Client: The target is PhoP, the alkaline phosphatase synthesis transcriptional regulatory protein from Terrabacteria group bacteria, possibly just one domain of it. The binder is a nanobody.

Target: MEVIARVKAQLRRCSEFNYNEKKHTETIVVGELKLDTNSCVIYKGDKPISITSIEYKLLLLLMGNPKKVFTKKQIFESVWNEPFYGDDNTIMVHISKLRDKIEEDSKNPVYLKTIRGLGYKFESKK

Starting nanobody: DVQLQASGGGSVQAGGSLRLSCVASQNISSFFLVGWYRQVPGSQRERVALIISRYDIYAGSVEGRFTISRDNAKNSIYLQMNNLKPEDSAVYYCRAFDDLNYWGQGTQVTVSS

The predicted pose of the binder on its target:
């Protein structure tokens, strides 16, 4: 209940910044996605989306460095803080779940893209 | 339990510099996110500069003027603030996060014109 109220108030402030100065908002914004770096909340438009701690860390990393291609090793070692031994399943499961939450069509992603042979990146459609 | 102690605030004229320090009571070198936020009374706490894993992220209004760094041997996080402006006046808080949030008590920065 308090979380919802804080989220709505913060969204209104972000909306004002988004109209005029996206680079100066208190959120990380890519397209219609707004990641609140003060609390573990992401918005699609005005709608808050429930995410896990791992999903939040993935979003912070990727949306904080848009258009950068992160290798699977870089993602795993950053988010799980453990050496990467080449097991793709953990990353792929979380990427798939995250796409289901943020993409209009998870099978044709426009934000969270696979770069075949390299890794993943986050960018807006266009 | 992790305790963060922020220091280095003070009063400075516009164009001046300050260096903030945040010392952790234990090792935070493996934490996912460390960084600095600021708050003006009546407003929400806002991001200033973060280290996410090993990648630096800055608010647009401070980019090129502020530099975040850390010294893992000293369990410390720093914010070098150059070319300070009156709009940078706020209480600055350090944060460390890896599933639980830890916040410092804050240090006041006041920039007069």
């Amino acid at each position: 209940m308090e979380v919802i109220a804080r989220v709505k108030a913060q969204l209104r402030r972000c909306s004002e910044f988004n109209y005029n100065e996206k680079k100066h908002t208190e959120t990380i914004v890519v397209g219609e996605l707004k990641l609140d770096t003060n609390s573990c909340v992401i918005y699609k438009g005005d709608k808050p989306i429930s995410i896990t701690s791992i999903e939040y860390k993935l979003l912070l990393l990727l949306m904080g460095n848009p258009k950068k291609v992160f290798t699977k090793k870089q993602i795993f070692e950053s988010v799980w803080n453990e050496p990467f031994y080449g097991d793709d399943n953990t990353i792929m499961v979380h990427i798939s779940k995250l796409r289901d939450k943020i993409e209009e069509d998870s099978k044709n992603p426009v934000y969270l893209k696979t770069i075949r042979g390299l890794g993943y990146k986050f960018e807006s459609k266009k | 339990d992790v305790q963060l102690q922020a220091s280095g605030g003070g009063s400075v004229q516009a164009g001046g510099s300050l260096r903030l320090s945040c010392v952790a009571s234990q090792n935070i070198s493996s934490f996912f996110l460390v960084g600095w936020y600021r708050q003006v009374p009546g407003s929400q706490r806002e991001r200033v500069a973060l280290i996410i894993s090993r990648y630096d992220i800055y608010a647009g209004s401070v980019e090129g003027r502020f530099t975040i760094s850390r010294d893992n041997a000293k369990n410390s996080i720093y914010l070098q603030m150059n070319n300070l402006k009156p709009e940078d006046s706020a209480v600055y808080y350090c944060r460390a996060f890896d599933d639980l949030n830890y916040w410092g008590q804050g240090t006041q920065v006041t920039v007069s014109s």

What is the site like?

Consultant: It spans helices, loops and a short strand, with hydrophobic residues such as target L60, L61 and F70 among polar ones such as K57 and S78. Numbering is sequential along each chain, not by an antibody scheme. All structures and outcomes here are computed predictions, not assay measurements.

Client: Each round alters the parent sequence, meaning the best nanobody so far. Y55 in CDR2 rests against target L61 and F70. True or false: the Y55R variant binds less tightly than the parent sequence.

Consultant: True, predicted binding is far weaker. No reliable pose emerges, so the new contacts are unknown. A flexible, charged side chain probably makes a poor replacement for a ring on this hydrophobic patch.

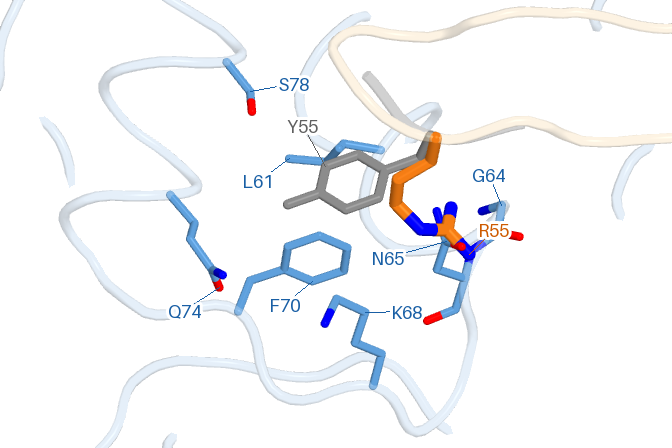
Y55R laid onto the earlier pose near target L61 and F70, with the old side chain gray, the new one orange and target residues blue. In every panel, a dashed line is a polar contact in that particular model; the text counts only contacts that most of the models share.

Client: F97 in CDR3 lies against target Y56 and K57. Describe how the F97W variant binds compared with the parent sequence.

Consultant: More tightly, by prediction, so it becomes the parent sequence. Tryptophan keeps both contacts and also reaches target C40. Its larger ring system likely covers more of the surface.

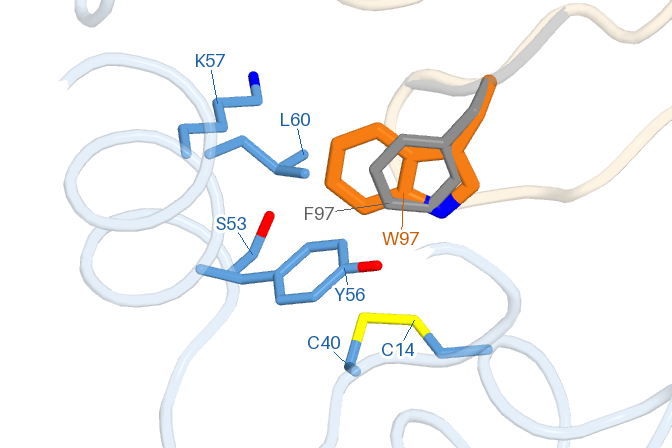
F97W, with the old binder laid onto the new pose, near target C40, Y56 and K57.

Client: Binder Y55 now touches target L61, K68 and F70. True or false: Y55I strengthens binding.

Consultant: False; predicted binding gets much weaker. Isoleucine touches target N65 and F70 but loses L61 and K68. Hydrophobicity alone seems insufficient without the ring's reach and flat shape.

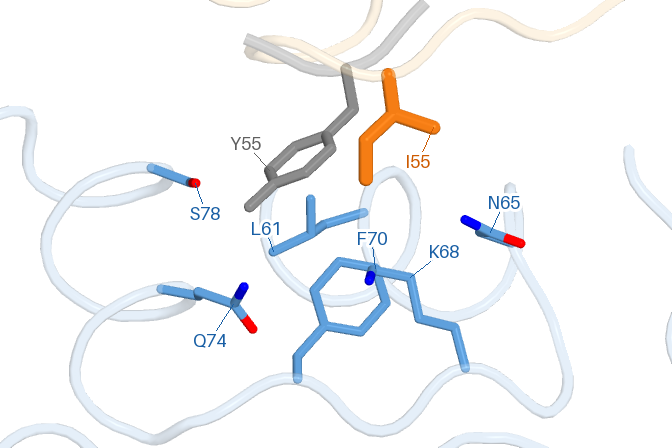
Y55I near target L61, N65, K68 and F70.

Client: F32 in CDR1 sits against target K57, L60 and V79. What's the binding outcome of F32K?

Consultant: A large predicted reduction, with no dependable pose. Lysine would bring a positive charge beside target K57 and two hydrophobic side chains, which is probably costly.

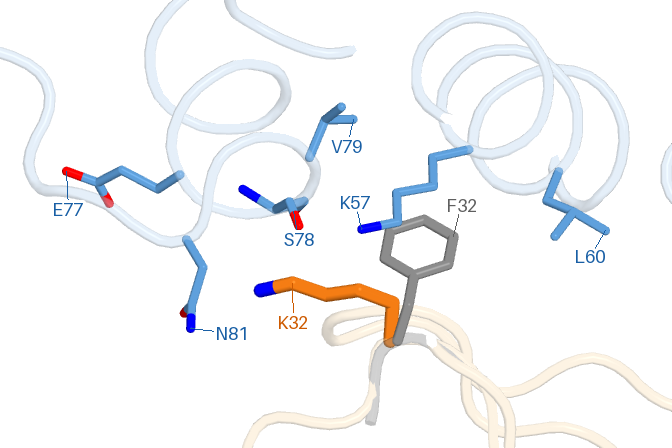
F32K laid onto the earlier pose near target K57, L60 and V79.

Client: In CDR3, W97 contacts target C40, Y56 and K57, while D99 only grazes target Q10, R13 and S53. Say whether W97L with D99H hurts or helps binding.

Consultant: The pair hurts in the prediction. Leucine retains only target Y56, and histidine finds no lasting contact. The pose moves, adding hydrogen bonds from binder R45, R47 and R95 to target H24, T27 and T37, respectively. Lost ring packing is a plausible cause, but the two substitutions can't be separated.

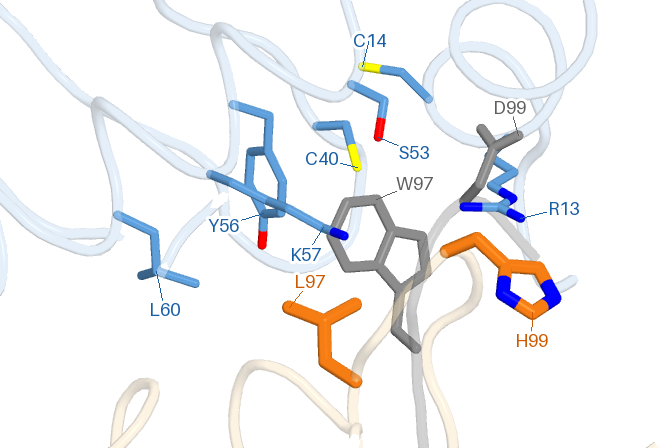
W97L and D99H near target R13, S53, Y56 and K57.

Client: In CDR2, S53 hydrogen-bonds to target S78, and D56 brushes target N65. True or false: the variant with S53T and D56S binds less tightly than the parent sequence.

Consultant: False; predicted binding is roughly equal, and the parent sequence stays. Threonine keeps the bond, serine still only brushes target N65, and binder Y37 gains a hydrogen bond to target T37. A small hydroxyl side chain appears adequate at binder position 53, at least in this pairing.

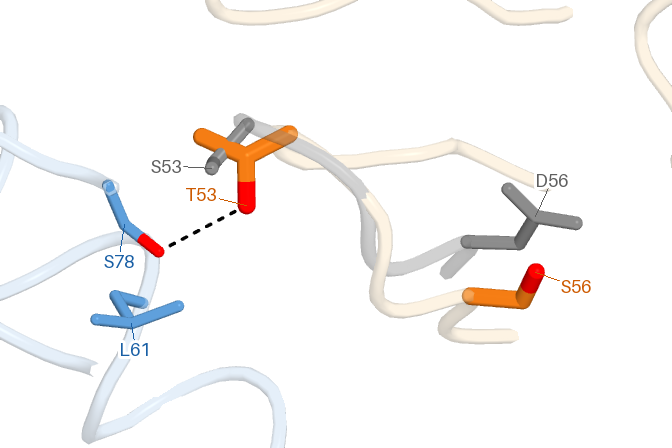
S53T and D56S, with target L61 and S78.

Client: I57 in CDR2 leans on target G64. Describe how the I57L variant binds compared with the parent sequence.

Consultant: About equally in the model, so it isn't adopted. Leucine touches target I28 as well as G64, and in a shifted pose binder E46 meets target E26. Rearranging the same hydrophobic bulk apparently offers little.

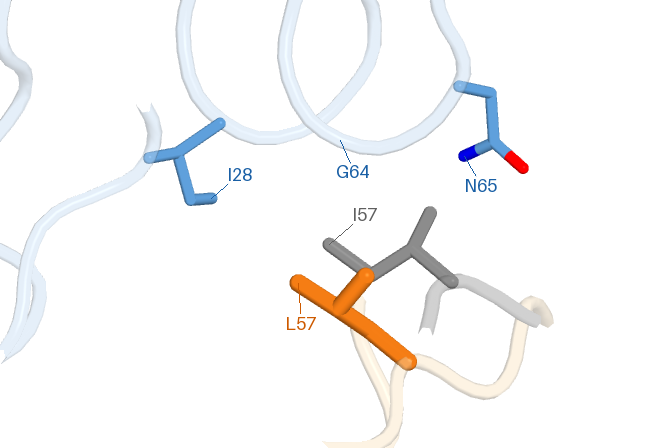
I57L near target I28, G64 and N65.

Client: Binder S53 both touches and hydrogen-bonds to target S78. True or false: S53N strengthens binding.

Consultant: False; computed binding gets weaker. Asparagine keeps both interactions, so the contacts don't explain the loss. Its larger amide may fit less comfortably than a hydroxyl.

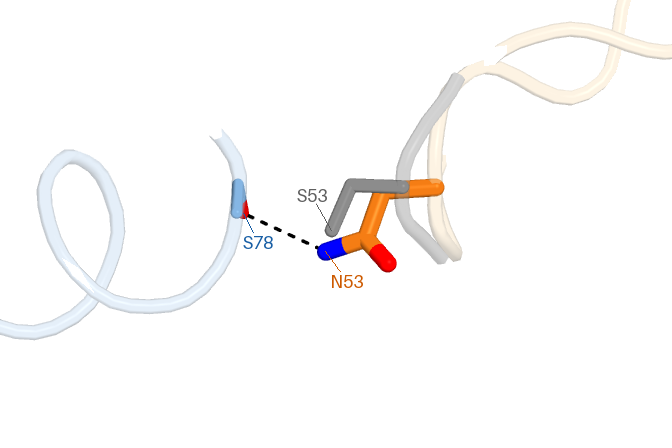
S53N beside target S78.

Client: What's the binding outcome of F32D, replacing the ring that meets target K57, L60 and V79?

Consultant: A steep predicted reduction, and no trustworthy pose. Aspartate could in principle pair with target K57, yet both charges fail here. The position probably needs nonpolar bulk.

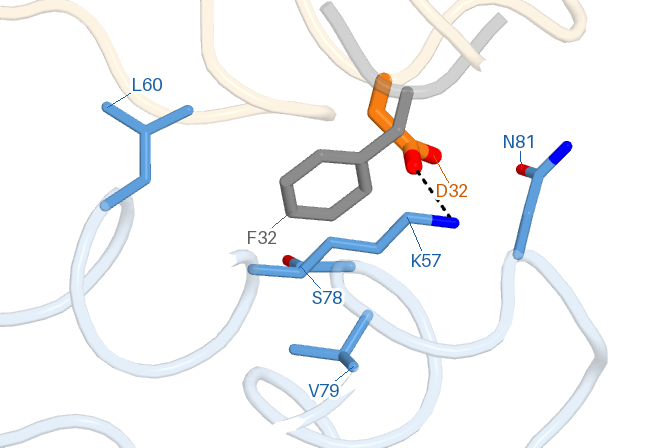
F32D near target K57, L60 and V79.

Client: In CDR2, R54 skims target Q74, E77 and S78, and I57 rests on target G64. Say whether R54N with I57T hurts or helps binding.

Consultant: The pair is predicted to help, and both enter the parent sequence. Asparagine makes no lasting contact, while threonine stays against target G64 and hydrogen-bonds to its backbone. Binder D56 gains a backbone hydrogen bond to target N65, and binder W97 reaches target L60. A hydroxyl plausibly suits the accessible backbone at a glycine, though neither substitution can take sole credit.

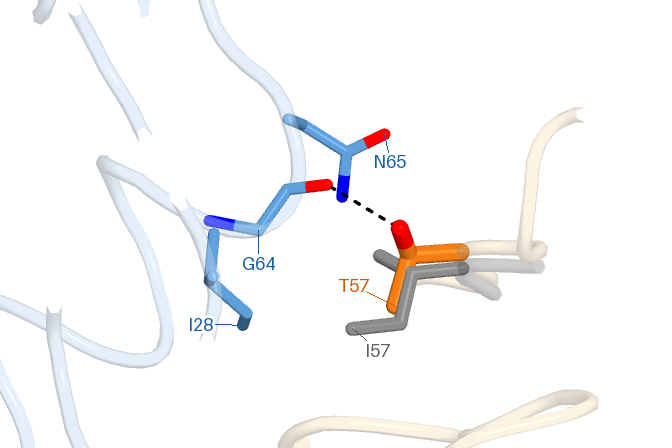
I57T near target I28, G64 and N65.

Client: In CDR3, R95 hydrogen-bonds to the backbone of target T37, and Y102 has no stable contact. True or false: the variant with R95L and Y102N binds less tightly than the parent sequence.

Consultant: True, it is predicted to bind less tightly. Neither new residue holds on to the target. Binder R47 loses its contacts with target E26, while binder R45 takes over the salt bridge and W103 packs there. Leucine's side chain can't donate the T37 hydrogen bond, a likely cost, though Y102N may contribute.

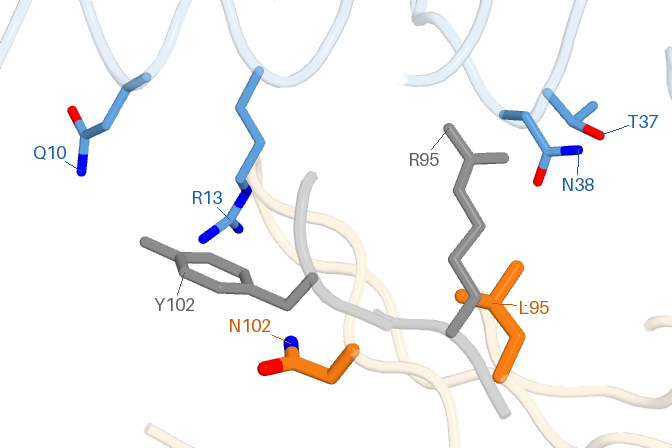
R95L and Y102N near target Q10, R13, T37 and N38.

Client: Binder S53 still has its hydrogen bond to target S78. Describe how the S53D variant binds compared with the parent sequence.

Consultant: Far more weakly, the model says. The bond survives, but the pose moves and binder D56 loses its backbone bond to target N65. Partly burying a charge may add to the poor fit suspected for asparagine.

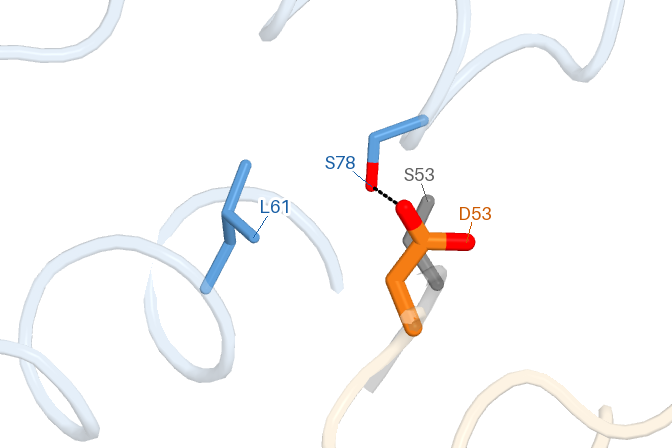
S53D near target L61 and S78.

Client: True or false: Y55N strengthens binding, replacing the tyrosine against target L61, K68 and F70.

Consultant: False; predicted binding drops sharply. Asparagine hydrogen-bonds to target K68 and touches N65 and F70, but leaves L61. The pose shifts, bringing binder F32 onto target S78 and breaking binder D56's bond to target N65. A new polar contact apparently can't repay the loss of the ring.

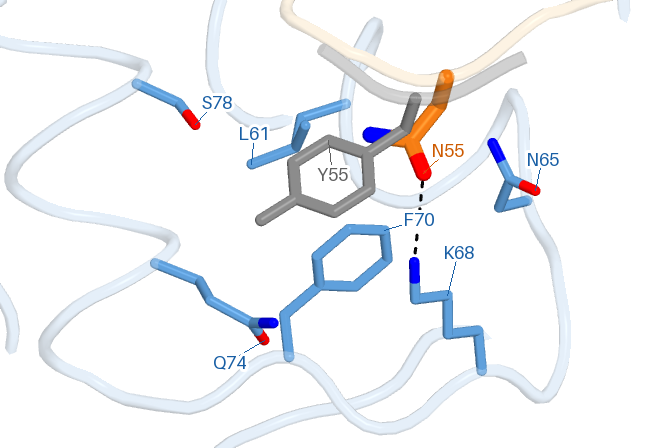
Y55N near target L61, N65, K68 and F70.

Client: Binder W97 now lies against target Y56, K57 and L60. What's the binding outcome of the reversion W97F?

Consultant: A predicted reduction. Phenylalanine touches the same residues, but binder D56 loses its bond to target N65 and binder T57 its packing against target G64. The larger ring may help seat the whole interface.

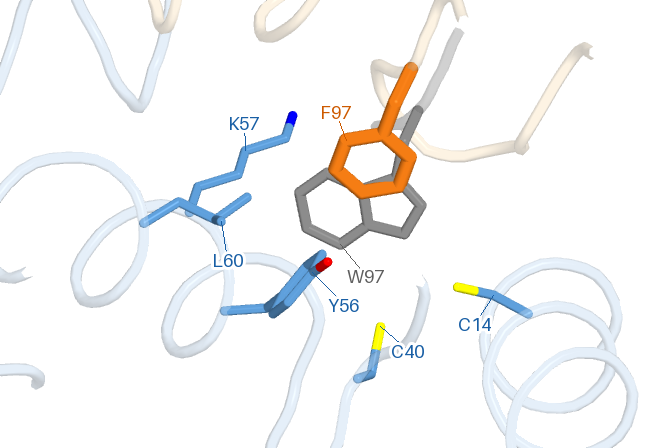
W97F near target Y56, K57 and L60.

Client: N101 in CDR3 makes only glancing contact with target C14 and N38. Say whether N101R hurts or helps binding.

Consultant: It hurts, by prediction. Arginine packs against target F17 and N38 and hydrogen-bonds to N38, including its backbone. However, binder W97 loses target L60, and binder R47 its backbone bond with target E26. Gains at the edge may come at the expense of the central fit.

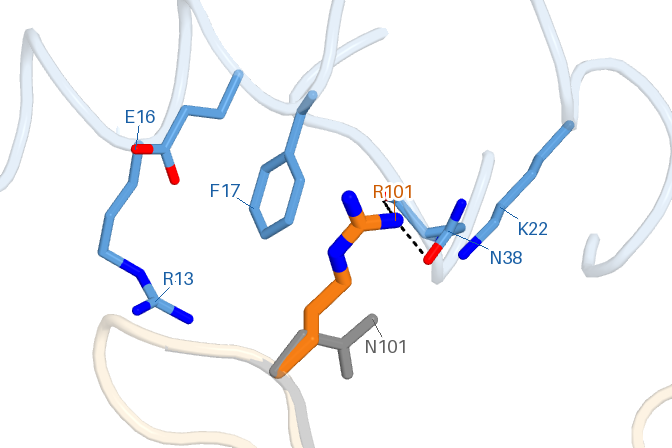
N101R, with the old binder laid onto the new pose, near target F17 and N38.

Client: D56 in CDR2 hydrogen-bonds through its backbone to target N65. True or false: the D56P variant binds less tightly than the parent sequence.

Consultant: False; it is predicted to bind more tightly and becomes the parent sequence. The bond persists, presumably through the carbonyl, since proline has no backbone NH. No new contact explains the gain, but proline may stiffen the loop in a useful shape.

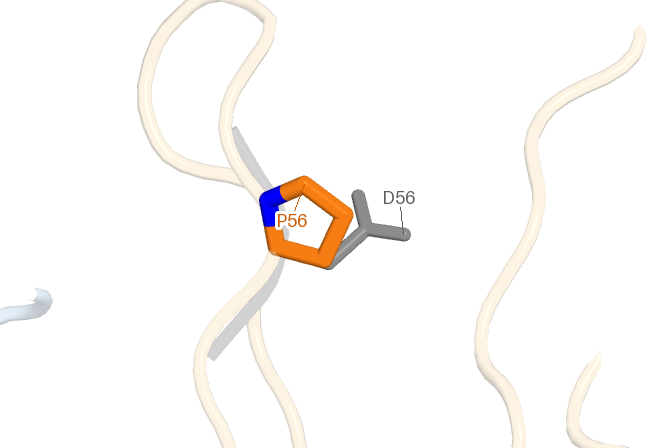
D56P, with no target residue close enough to be drawn.

Client: Binder R95 still bonds to the backbone of target T37. Describe how the R95K variant binds compared with the parent sequence.

Consultant: Much the same in the prediction, so arginine stays. Lysine keeps the hydrogen bond despite a shift in pose, suggesting that either long, positively charged donor will serve.

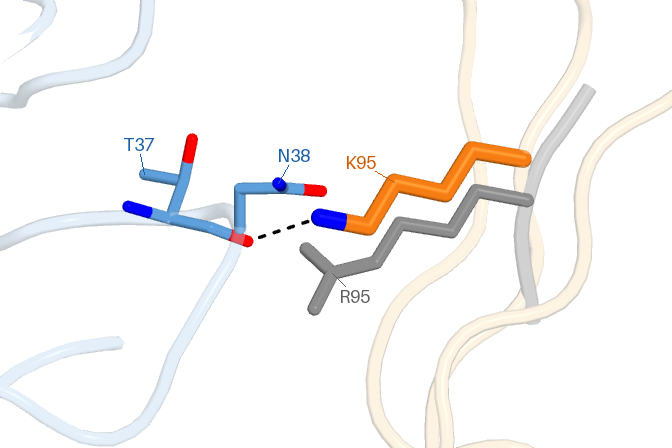
R95K near target T37 and N38.

Client: N54 in CDR2 has no lasting contact with the target. True or false: N54K strengthens binding.

Consultant: False; predicted binding is essentially unchanged, and asparagine remains. The pose moves, but lysine finds no steady partner either, which probably explains the indifference.

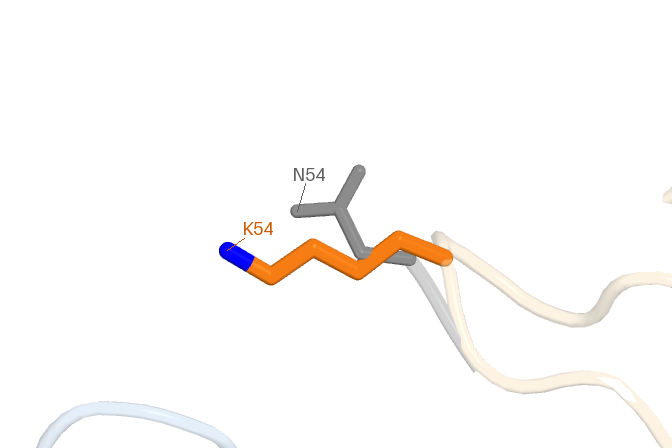
N54K, with no target residue near enough to be drawn.

Client: D98 in CDR3 forms a salt bridge with target K57. What's the binding outcome of D98F?

Consultant: A predicted reduction. Phenylalanine gives up the salt bridge without gaining a stable contact, and binder W97 comes off target L60. The charge pair likely helps hold CDR3 in place.

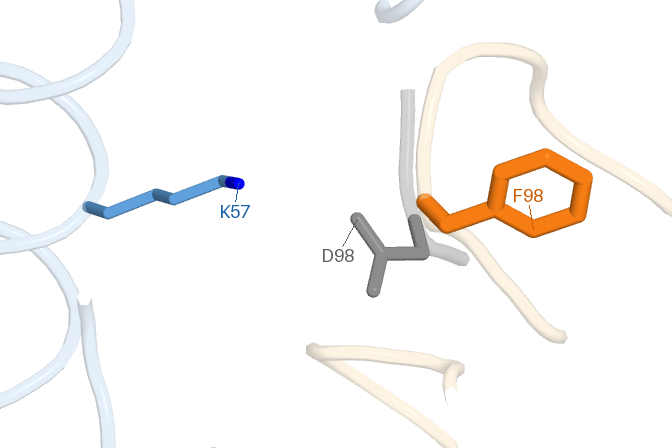
D98F near target K57.

Client: Which design is best overall?

Consultant: The one carrying R54N, D56P, I57T and F97W. It is predicted to bind far better than the starting nanobody, with moderate confidence in the modelled interface.

Its sequence: DVQLQASGGGSVQAGGSLRLSCVASQNISSFFLVGWYRQVPGSQRERVALIISNYPTYAGSVEGRFTISRDNAKNSIYLQMNNLKPEDSAVYYCRAWDDLNYWGQGTQVTVSS

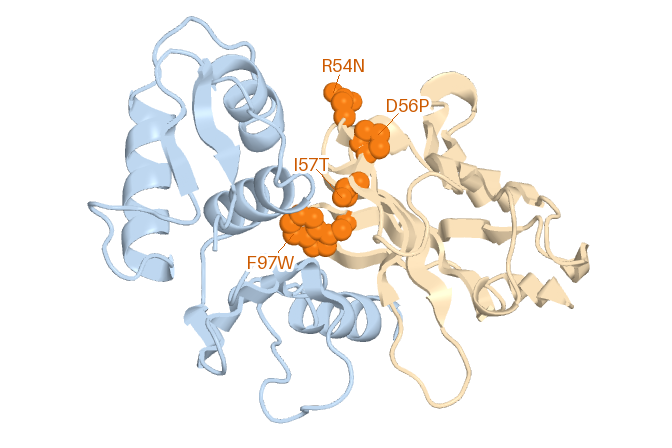
The whole final complex, with the target pale blue, the binder pale orange and side chains that differ from the start as orange spheres.

Client: What does this target want from a binder?

Consultant: The predictions favor aromatic anchors: binder F32 against target K57 and L60, binder Y55 across target L61, K68, F70 and Q74, and binder W97 on target Y56, K57 and L60, where tryptophan beats phenylalanine.

Around those, they favor a small hydroxyl at binder 53 for target S78, a long basic donor at binder 95 for the target T37 backbone, and an acid at binder 98 for target K57. Proline suits binder 56. Threonine at binder 57 bonds to the target G64 backbone, though its predicted benefit is seen only together with R54N.

They argue against charge at binder 32, losing the ring at 55, an amide or acid at 53, and arginine at 101, where extra contacts at the edge come with losses at the center.